The surface this binder covers is a patch of strands and loops, edged by a short helix, on a lactococcin 972 family bacteriocin from Cellulomonas. It offers a mix of aromatic, charged and small polar side chains.

Here is the target: MHSRRTITTLTLSAALALGGLTAATPAQAYDYLHDGVRIRSEPYTYAGVVGAGYPGQGAERLGLRQGSTYSYSNQWGTGTSSLWARNRNLVTGAVGWSGSFLIS

And here is the starting design, a helical minibinder of 93 residues: QEEEEEEEEEELLELASAELRELLQEALEKGLFDDETLLDRVREILRENGLSIDELFFVAQEVARESQKKFPKKAETFWEFVKRVKRELRRLQ

The predicted pose of the binder on its target:
């Protein structure tokens, strides 16, 4: 089968550049669910902290990975998870890993 | 390590969960949370695609987030249904 997924990611990046920051980011924009969501260098609870996220700043999800187990409590549920999201804080520019259930 | 591995893992999850996402989106938009066949269909999709409860919750959060602005009341009712599914799946373990 010759059908392949084109690199839509690059197209989305170009669209973001064209849309500017005053326009709402596409539906893929996320946000931090509580104050001081840590942004870590690796998807582990013991990894160094490279930044923090706060509700209202916005987050761009860059990837997903399994890592160490963390606890979460948000408006949709409570529990533990090992799913982490690489993300970029849209206000500060910090890039790193946060528990996936700590951003949405 | 490399961004390509992280993007590949996300793509695999998106492919494996596409049917689940479509089902949950339709249920949310139509407000069809009382249908017992919906619970059975969710269970079947999880088994068929090798999805865990954790991955169900990930997809459910994505659906709710995407729908929150358009259908805030339905998104709240949808989440109560997802919690019920979680309870029922745990009883079967």
């Amino acid at each position: 089968m010759h059908s392949r997924r084109t690199i839509t990611t690059l197209t989305l990046s170009a669209a973001l550049a064209l849309g500017g920051l005053t326009a709402a980011t596409p539906a893929q924009a996320y946000d931090y669910l509580h104050d001081g969501v840590r942004i870590r260098s690796e998807p582990y609870t013991y990894a160094g902290v490279v930044g923090a996220g706060y509700p209202g700043q916005g987050a761009e999800r860059l990837g997903l990975r399994q890592g160490s187990t963390y606890s979460y409590s948000n408006q949709w549920g409570t529990g533990t998870s090992s799913l982490w999201a690489r993300n970029r804080n849209l206000v500060t520019g910090a890039v790193g890993w946060s528990g996936s259930f700590l951003i949405s | 390590q490399e961004e390509e591995e992280e993007e590949e893992e996300e793509e695999l999850l998106e492919l494996a969960s596409a049917e689940l996402r479509e089902l949950l989106q339709e249920a949310l938009e139509k407000g069809l949370f009382d249908d017992e066949t919906l619970l059975d269909r969710v269970r079947e999709i999880l088994r068929e695609n090798g999805l865990s409860i954790d991955e169900l919750f990930f997809v459910a959060q994505e659906v709710a987030r995407e729908s929150q602005k358009k259908f805030p009341k339905k998104a709240e009712t949808f989440w109560e249904f997802v919690k019920r599914v979680k309870r029922e799946l745990r009883r079967l373990q």

Every structure and effect here comes from computation, not from experiment. Each swap is made in the binder, on the running best.

We begin with S52→R + W79→Y, in a loop and in helix 4. The starting design has no dependable pose, so neither old residue has known partners. The binder with these swaps is predicted to bind more avidly, and it becomes the running best. Its R52 hydrogen-bonds to target S82, and its Y79 lies against target W76. A longer polar reach and a smaller ring may both help it settle.

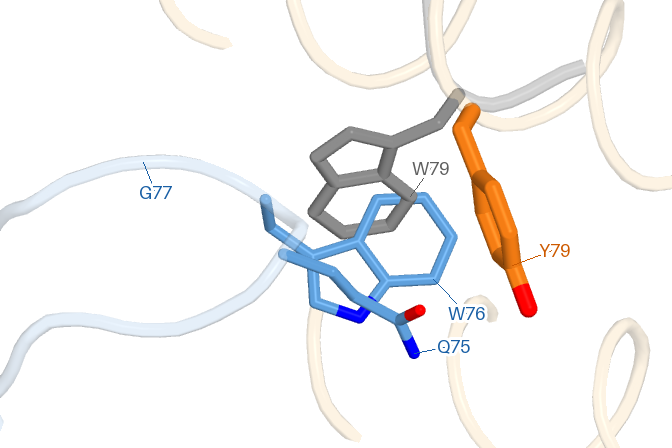
W79→Y near target Q75, W76 and G77, with the old side chain gray, the new one orange and the target's residues blue. Dashes in these pictures mark polar contacts in a single prediction; the description keeps to bonds found in a majority of the models.

Next is T37→A + Q61→H + K86→H. Binder T37 has no regular partner, Q61 rests on target W76 and hydrogen-bonds to target S104, and K86 grazes target Y72, T78 and G79. Binding-wise, the variant is predicted to be badly impaired, and we drop it. No reliable pose emerges. Losing the glutamine's contacts could matter, but we cannot single it out.

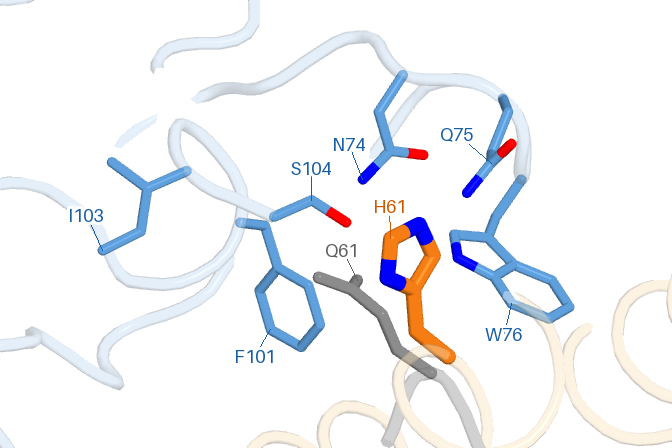
Q61→H laid onto the earlier pose, near target N74, W76, F101 and S104.

Now take L46→A + Q68→M + K73→G + K86→H. Of the old residues, only K86 reaches the target, and only lightly. The thing to know about this set is that it should greatly strengthen the predicted interaction, so we carry it forward. The pose shifts, and binder H86 packs against target Y72, W76 and G77, hydrogen-bonding to Y72 and the W76 backbone. A compact polar ring plausibly suits this aromatic corner better than a flexible lysine. The other swaps make no lasting contact but may contribute indirectly.

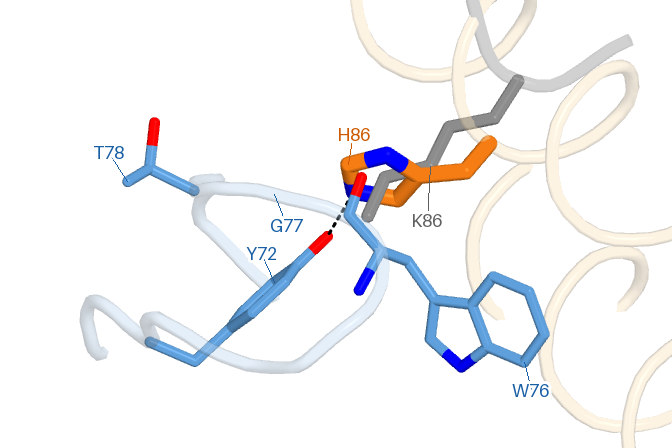
K86→H near target Y72, W76, G77 and T78, with the old binder laid onto the new pose.

Consider L15→R + R52→A. Binder L15 is off the interface, while R52 leans on target Q66 and hydrogen-bonds to target S82. This design is expected to bind about as avidly as the running best, which stays. Binder R15 finds no partner, and A52 just brushes target Q66. The arginine's bond seems dispensable, perhaps offset as binder Y79 gains one to the backbone of target Q75.

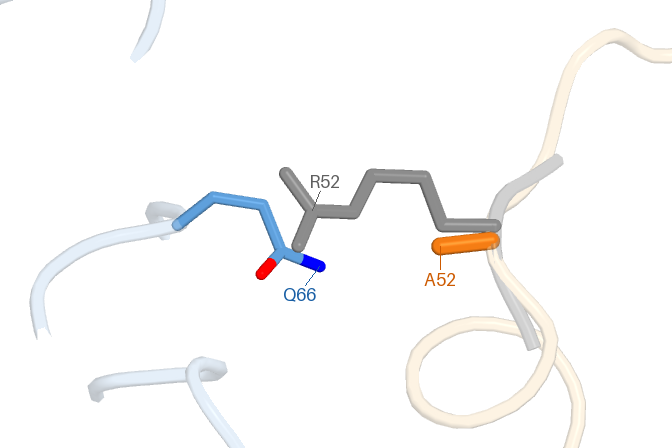
R52→A beside target Q66, with the old binder laid onto the new pose.

Then comes F57→I + Q61→H + R90→S. Binder F57 sits against target W76 and F101, Q61 hydrogen-bonds to that tryptophan, and R90 packs and hydrogen-bonds at target T78. Predicted binding is severely impaired, so we move on without it. Binder I57 keeps only F101, H61 lies against both rings, and S90 scarcely reaches target Y72 and T78. Serine is probably too short to replace the arginine, and helix 1 also loses salt bridges.

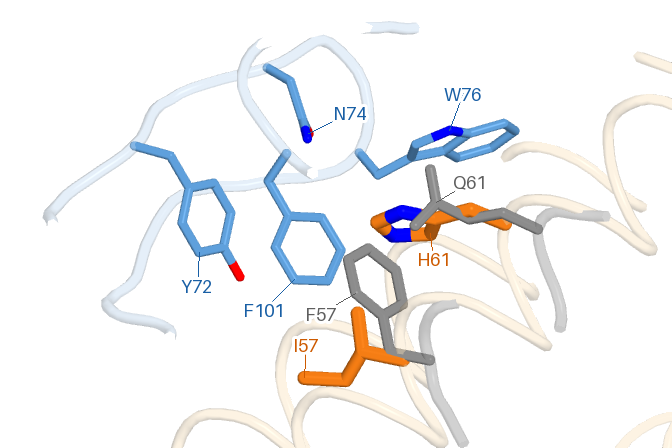
Q61→H and F57→I near target Y72, N74, W76 and F101.

The next design is E2→D + E4→P + E11→G + Y79→F. Binder E2 forms a salt bridge with target R65, E4 touches nothing steadily, E11 skims target I7, and Y79 rests on target W76. These swaps weaken the modelled interaction and are not kept. Binder F79 still packs on target W76 and adds Q75, but the new helix 1 residues have no partners. Aspartate may be too short, and proline and glycine tend to unsettle helices.

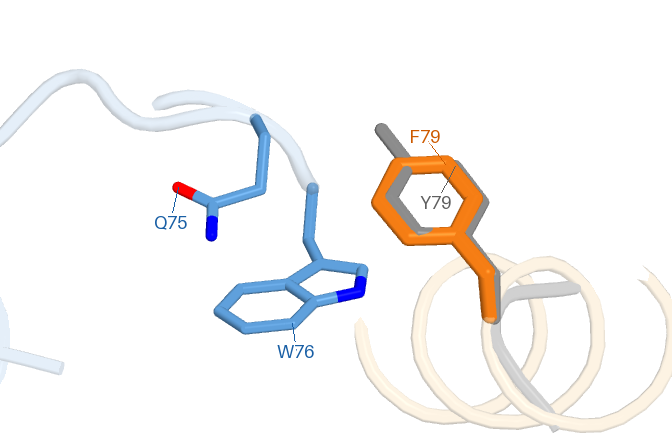
Y79→F near target Q75 and W76, with the old binder laid onto the new pose.

With V82→I + R90→Q, we change a valine lying against target W76 and the arginine holding target T78. This binder is predicted to bind less avidly than the running best, which stands. Its I82 keeps the tryptophan contact, while Q90 bonds to target Y72 instead. Letting go of T78 is a plausible cost.

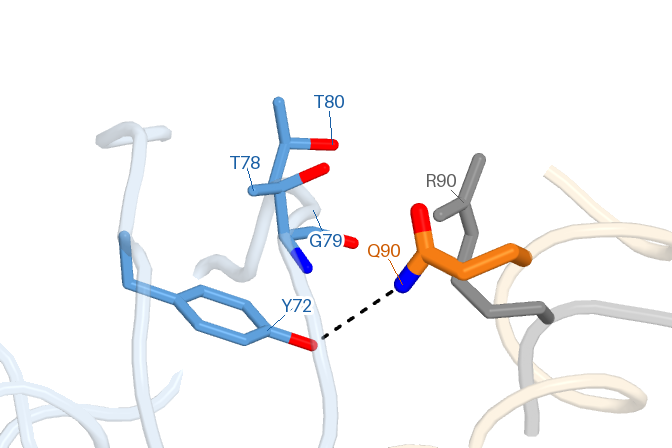
R90→Q near target Y72, T78, G79 and T80.

Now E2→I + E62→A. Binder E2 pairs with target R65, and E62 packs against and hydrogen-bonds to target Y30. Binding-wise, the variant is computed to be heavily impaired, and we discard it. It has no trustworthy pose, perhaps because neither hydrocarbon side chain can replace a glutamate's polar bonds.

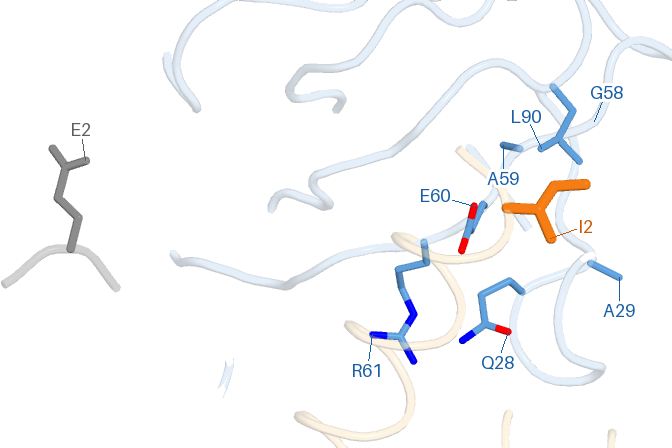
E2→I laid onto the earlier pose, near target Q28, A29, E60 and R61.

On helix 3 we have F58→L + R65→N. Binder F58 nestles among target R61, L64, L83 and F101, and binder R65 hydrogen-bonds to target S104. The pair is predicted to weaken the interaction sharply and is left behind. Again there is no dependable pose. Leucine may underfill the ring's space, and asparagine may fall short of the serine.

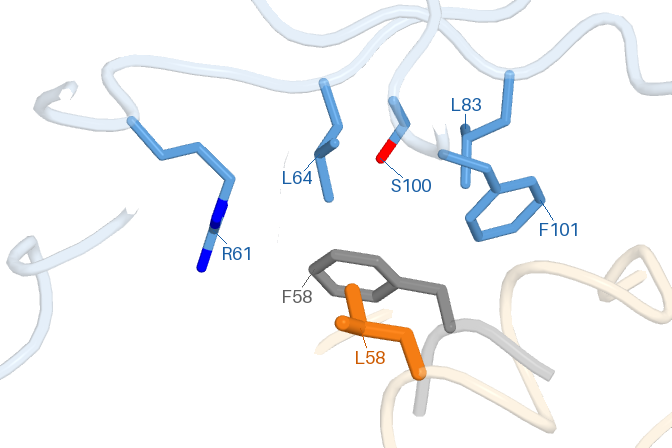
F58→L laid onto the earlier pose, among target R61, L64, L83, S100 and F101.

Next, E11→R + L39→F + Q61→H. Binder E11 grazes target I7, L39 is off the interface, and Q61 hydrogen-bonds to target W76. We expect this design to bind far less avidly than the running best, so it goes no further. Without a reliable pose, we cannot separate the charge reversal, the added bulk and the histidine.

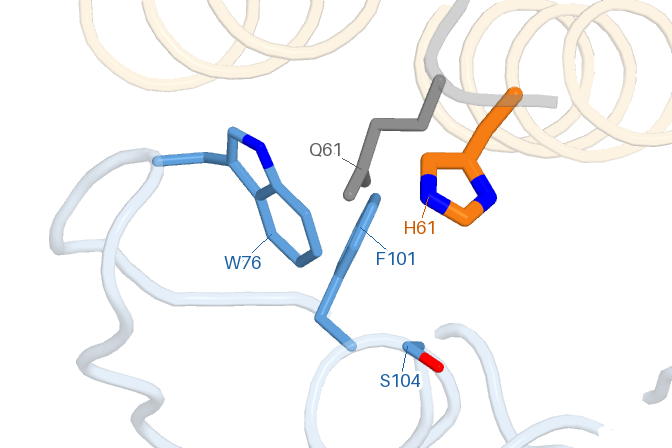
Q61→H near target W76, F101 and S104.

Take L15→F + V82→Y, where only the valine touches the target, at W76. Modelled binding is impaired, and the running best remains. Binder Y82 still meets the tryptophan and F15 meets nothing, but the pose moves and binder E2 and E5 lose their salt bridges to target R65. The larger ring may be nudging the binder aside.

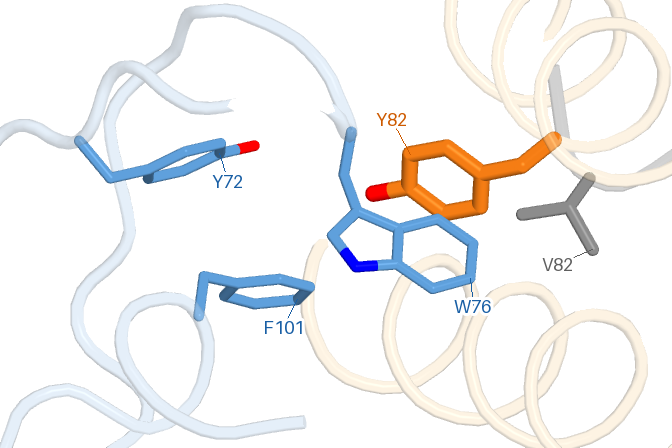
V82→Y near target Y72, W76 and F101.

In helix 1 we have E7→M + E10→D + L15→M. Only binder E10 reaches the target, brushing R61, G63 and L64. The thing to know is that these swaps greatly weaken the predicted interaction, and none is kept. Binder D10 gains a salt bridge to target R61, while bridges elsewhere to target R65 and R86 disappear. The methionines have no partners, and the contacts don't fully explain so large a drop.

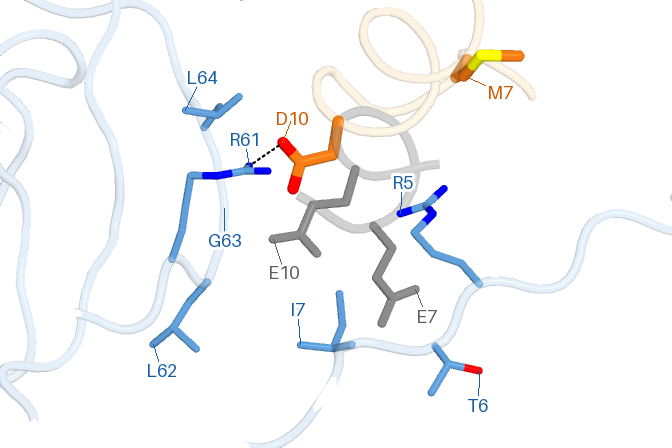
E10→D and E7→M near target I7, R61, G63 and L64.

Now E9→L + F57→I + Q61→H. Binder E9 lies against target L64, F57 against target W76 and F101, and Q61 bonds to that tryptophan. This binder is predicted to bind more avidly than the running best, and replaces it. Its L9 packs on target L64 and R65, I57 keeps F101, and H61 touches both rings while hydrogen-bonding to target N74. Leucine likely suits a greasy neighbor better than glutamate does. We saw the same helix 3 swaps fare badly alongside R90→S, so having L9, keeping R90, or both seems to make the difference.

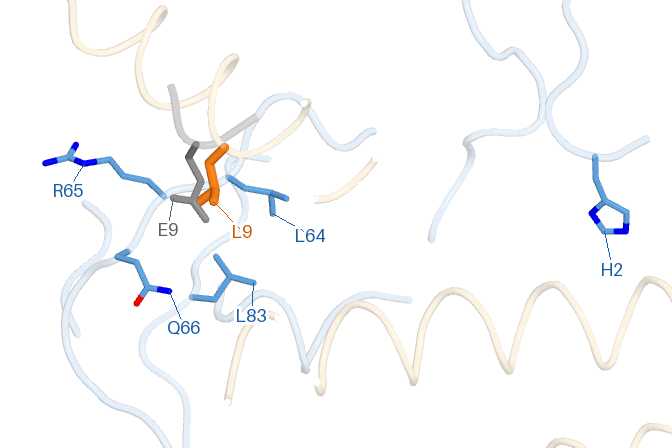
E9→L near target L64, R65, Q66 and L83.

Consider D35→A + V59→A + T77→Q, where none of the old residues steadily touches the target. Binding-wise, the variant is predicted to be badly impaired, and we set it aside. No convincing pose remains. Contacts don't explain this, though the binder's own fold may be disturbed.

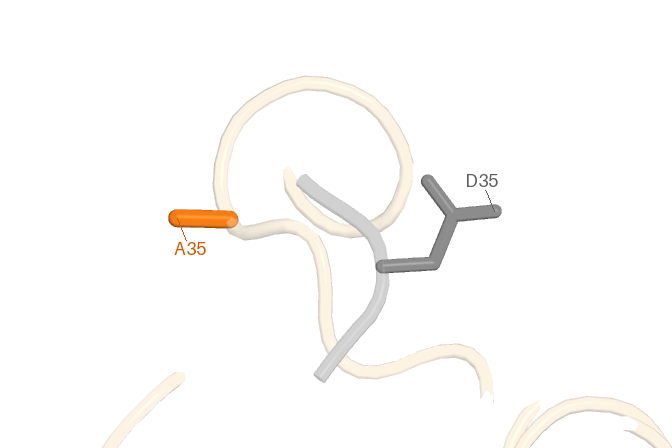
D35→A laid onto the earlier pose, with no target residue close enough to draw.

Then E2→P + L9→N + I57→W. Binder E2 pairs with target R65, L9 covers target L64 and R65, and I57 meets target F101. These swaps are expected to weaken the interaction drastically and are dropped. The pose becomes uncertain. Helix 1 gives up a charge and a hydrophobic contact, and tryptophan may crowd position 57.

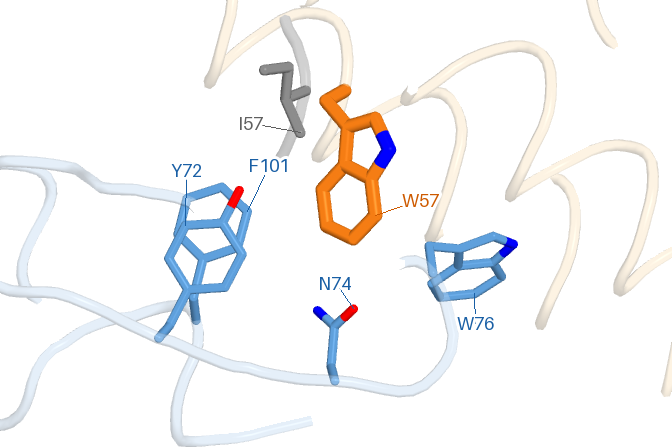
I57→W laid onto the earlier pose, near target Y72, N74, W76 and F101.

Next is E55→I + R65→Y + V82→W. Binder E55 hydrogen-bonds to target Q66 and touches L83, binder R65 lies on target W76 and S104, and V82 also meets W76. This design is predicted to bind far less avidly than the running best, which stays. Its I55 loses contact, Y65 adds target L33, and W82 keeps W76, while binder E6 loses target R86 and W97. More bulk around target W76 may displace the binder, though the lost hydrogen bond could matter too.

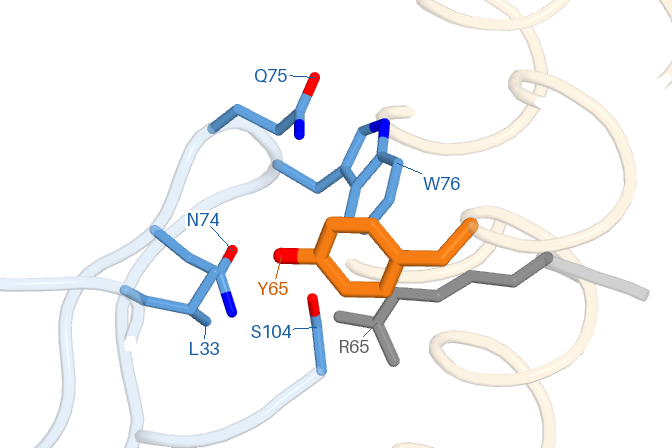
R65→Y near target L33, N74, W76 and S104.

The best design overall carries E9→L + L46→A + S52→R + F57→I + Q61→H + Q68→M + K73→G + W79→Y + K86→H. It has a confidently modelled interface and is predicted to bind far better than the start.

Its sequence is: QEEEEEEELEELLELASAELRELLQEALEKGLFDDETLLDRVREIARENGLRIDELIFVAHEVARESMKKFPGKAETFYEFVKRVHRELRRLQ

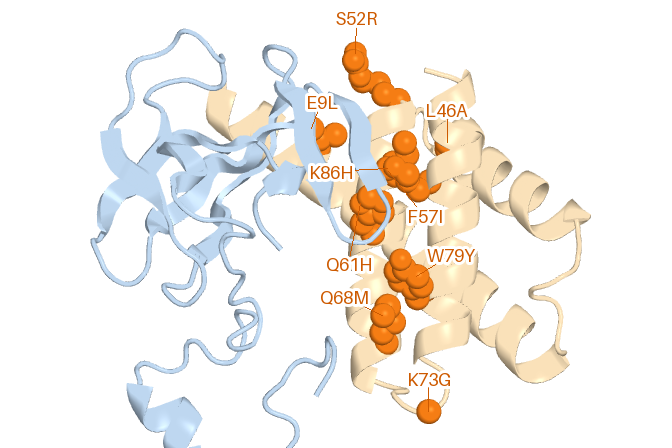
The whole final complex, with the target pale blue, the binder pale orange and the side chains that differ from the start as orange spheres.

So what does this target want? The predictions favor surrounding its W76 with binder H61, A64, R65, Y79, V82, K83 and H86, the histidines supplying both rings and hydrogen bonds. Beside target F101 they favor an aromatic at binder 58 and a moderate hydrophobe at 57. Against target L64 they favor leucine at binder 9. They favor glutamates at binder 2, 6, 10 and 62, facing target R65, R86 and R61, along with binder E55 bonding to target Q66 and a long arginine at binder 90 reaching target T78. The arginine at binder 52 appears optional.

The predictions lean against enlarging binder 82, shortening 58 or 90, removing the interface glutamates, and putting proline or glycine in helix 1. Since every design combines swaps, each of these preferences is an inference, and even positions away from the target deserve care.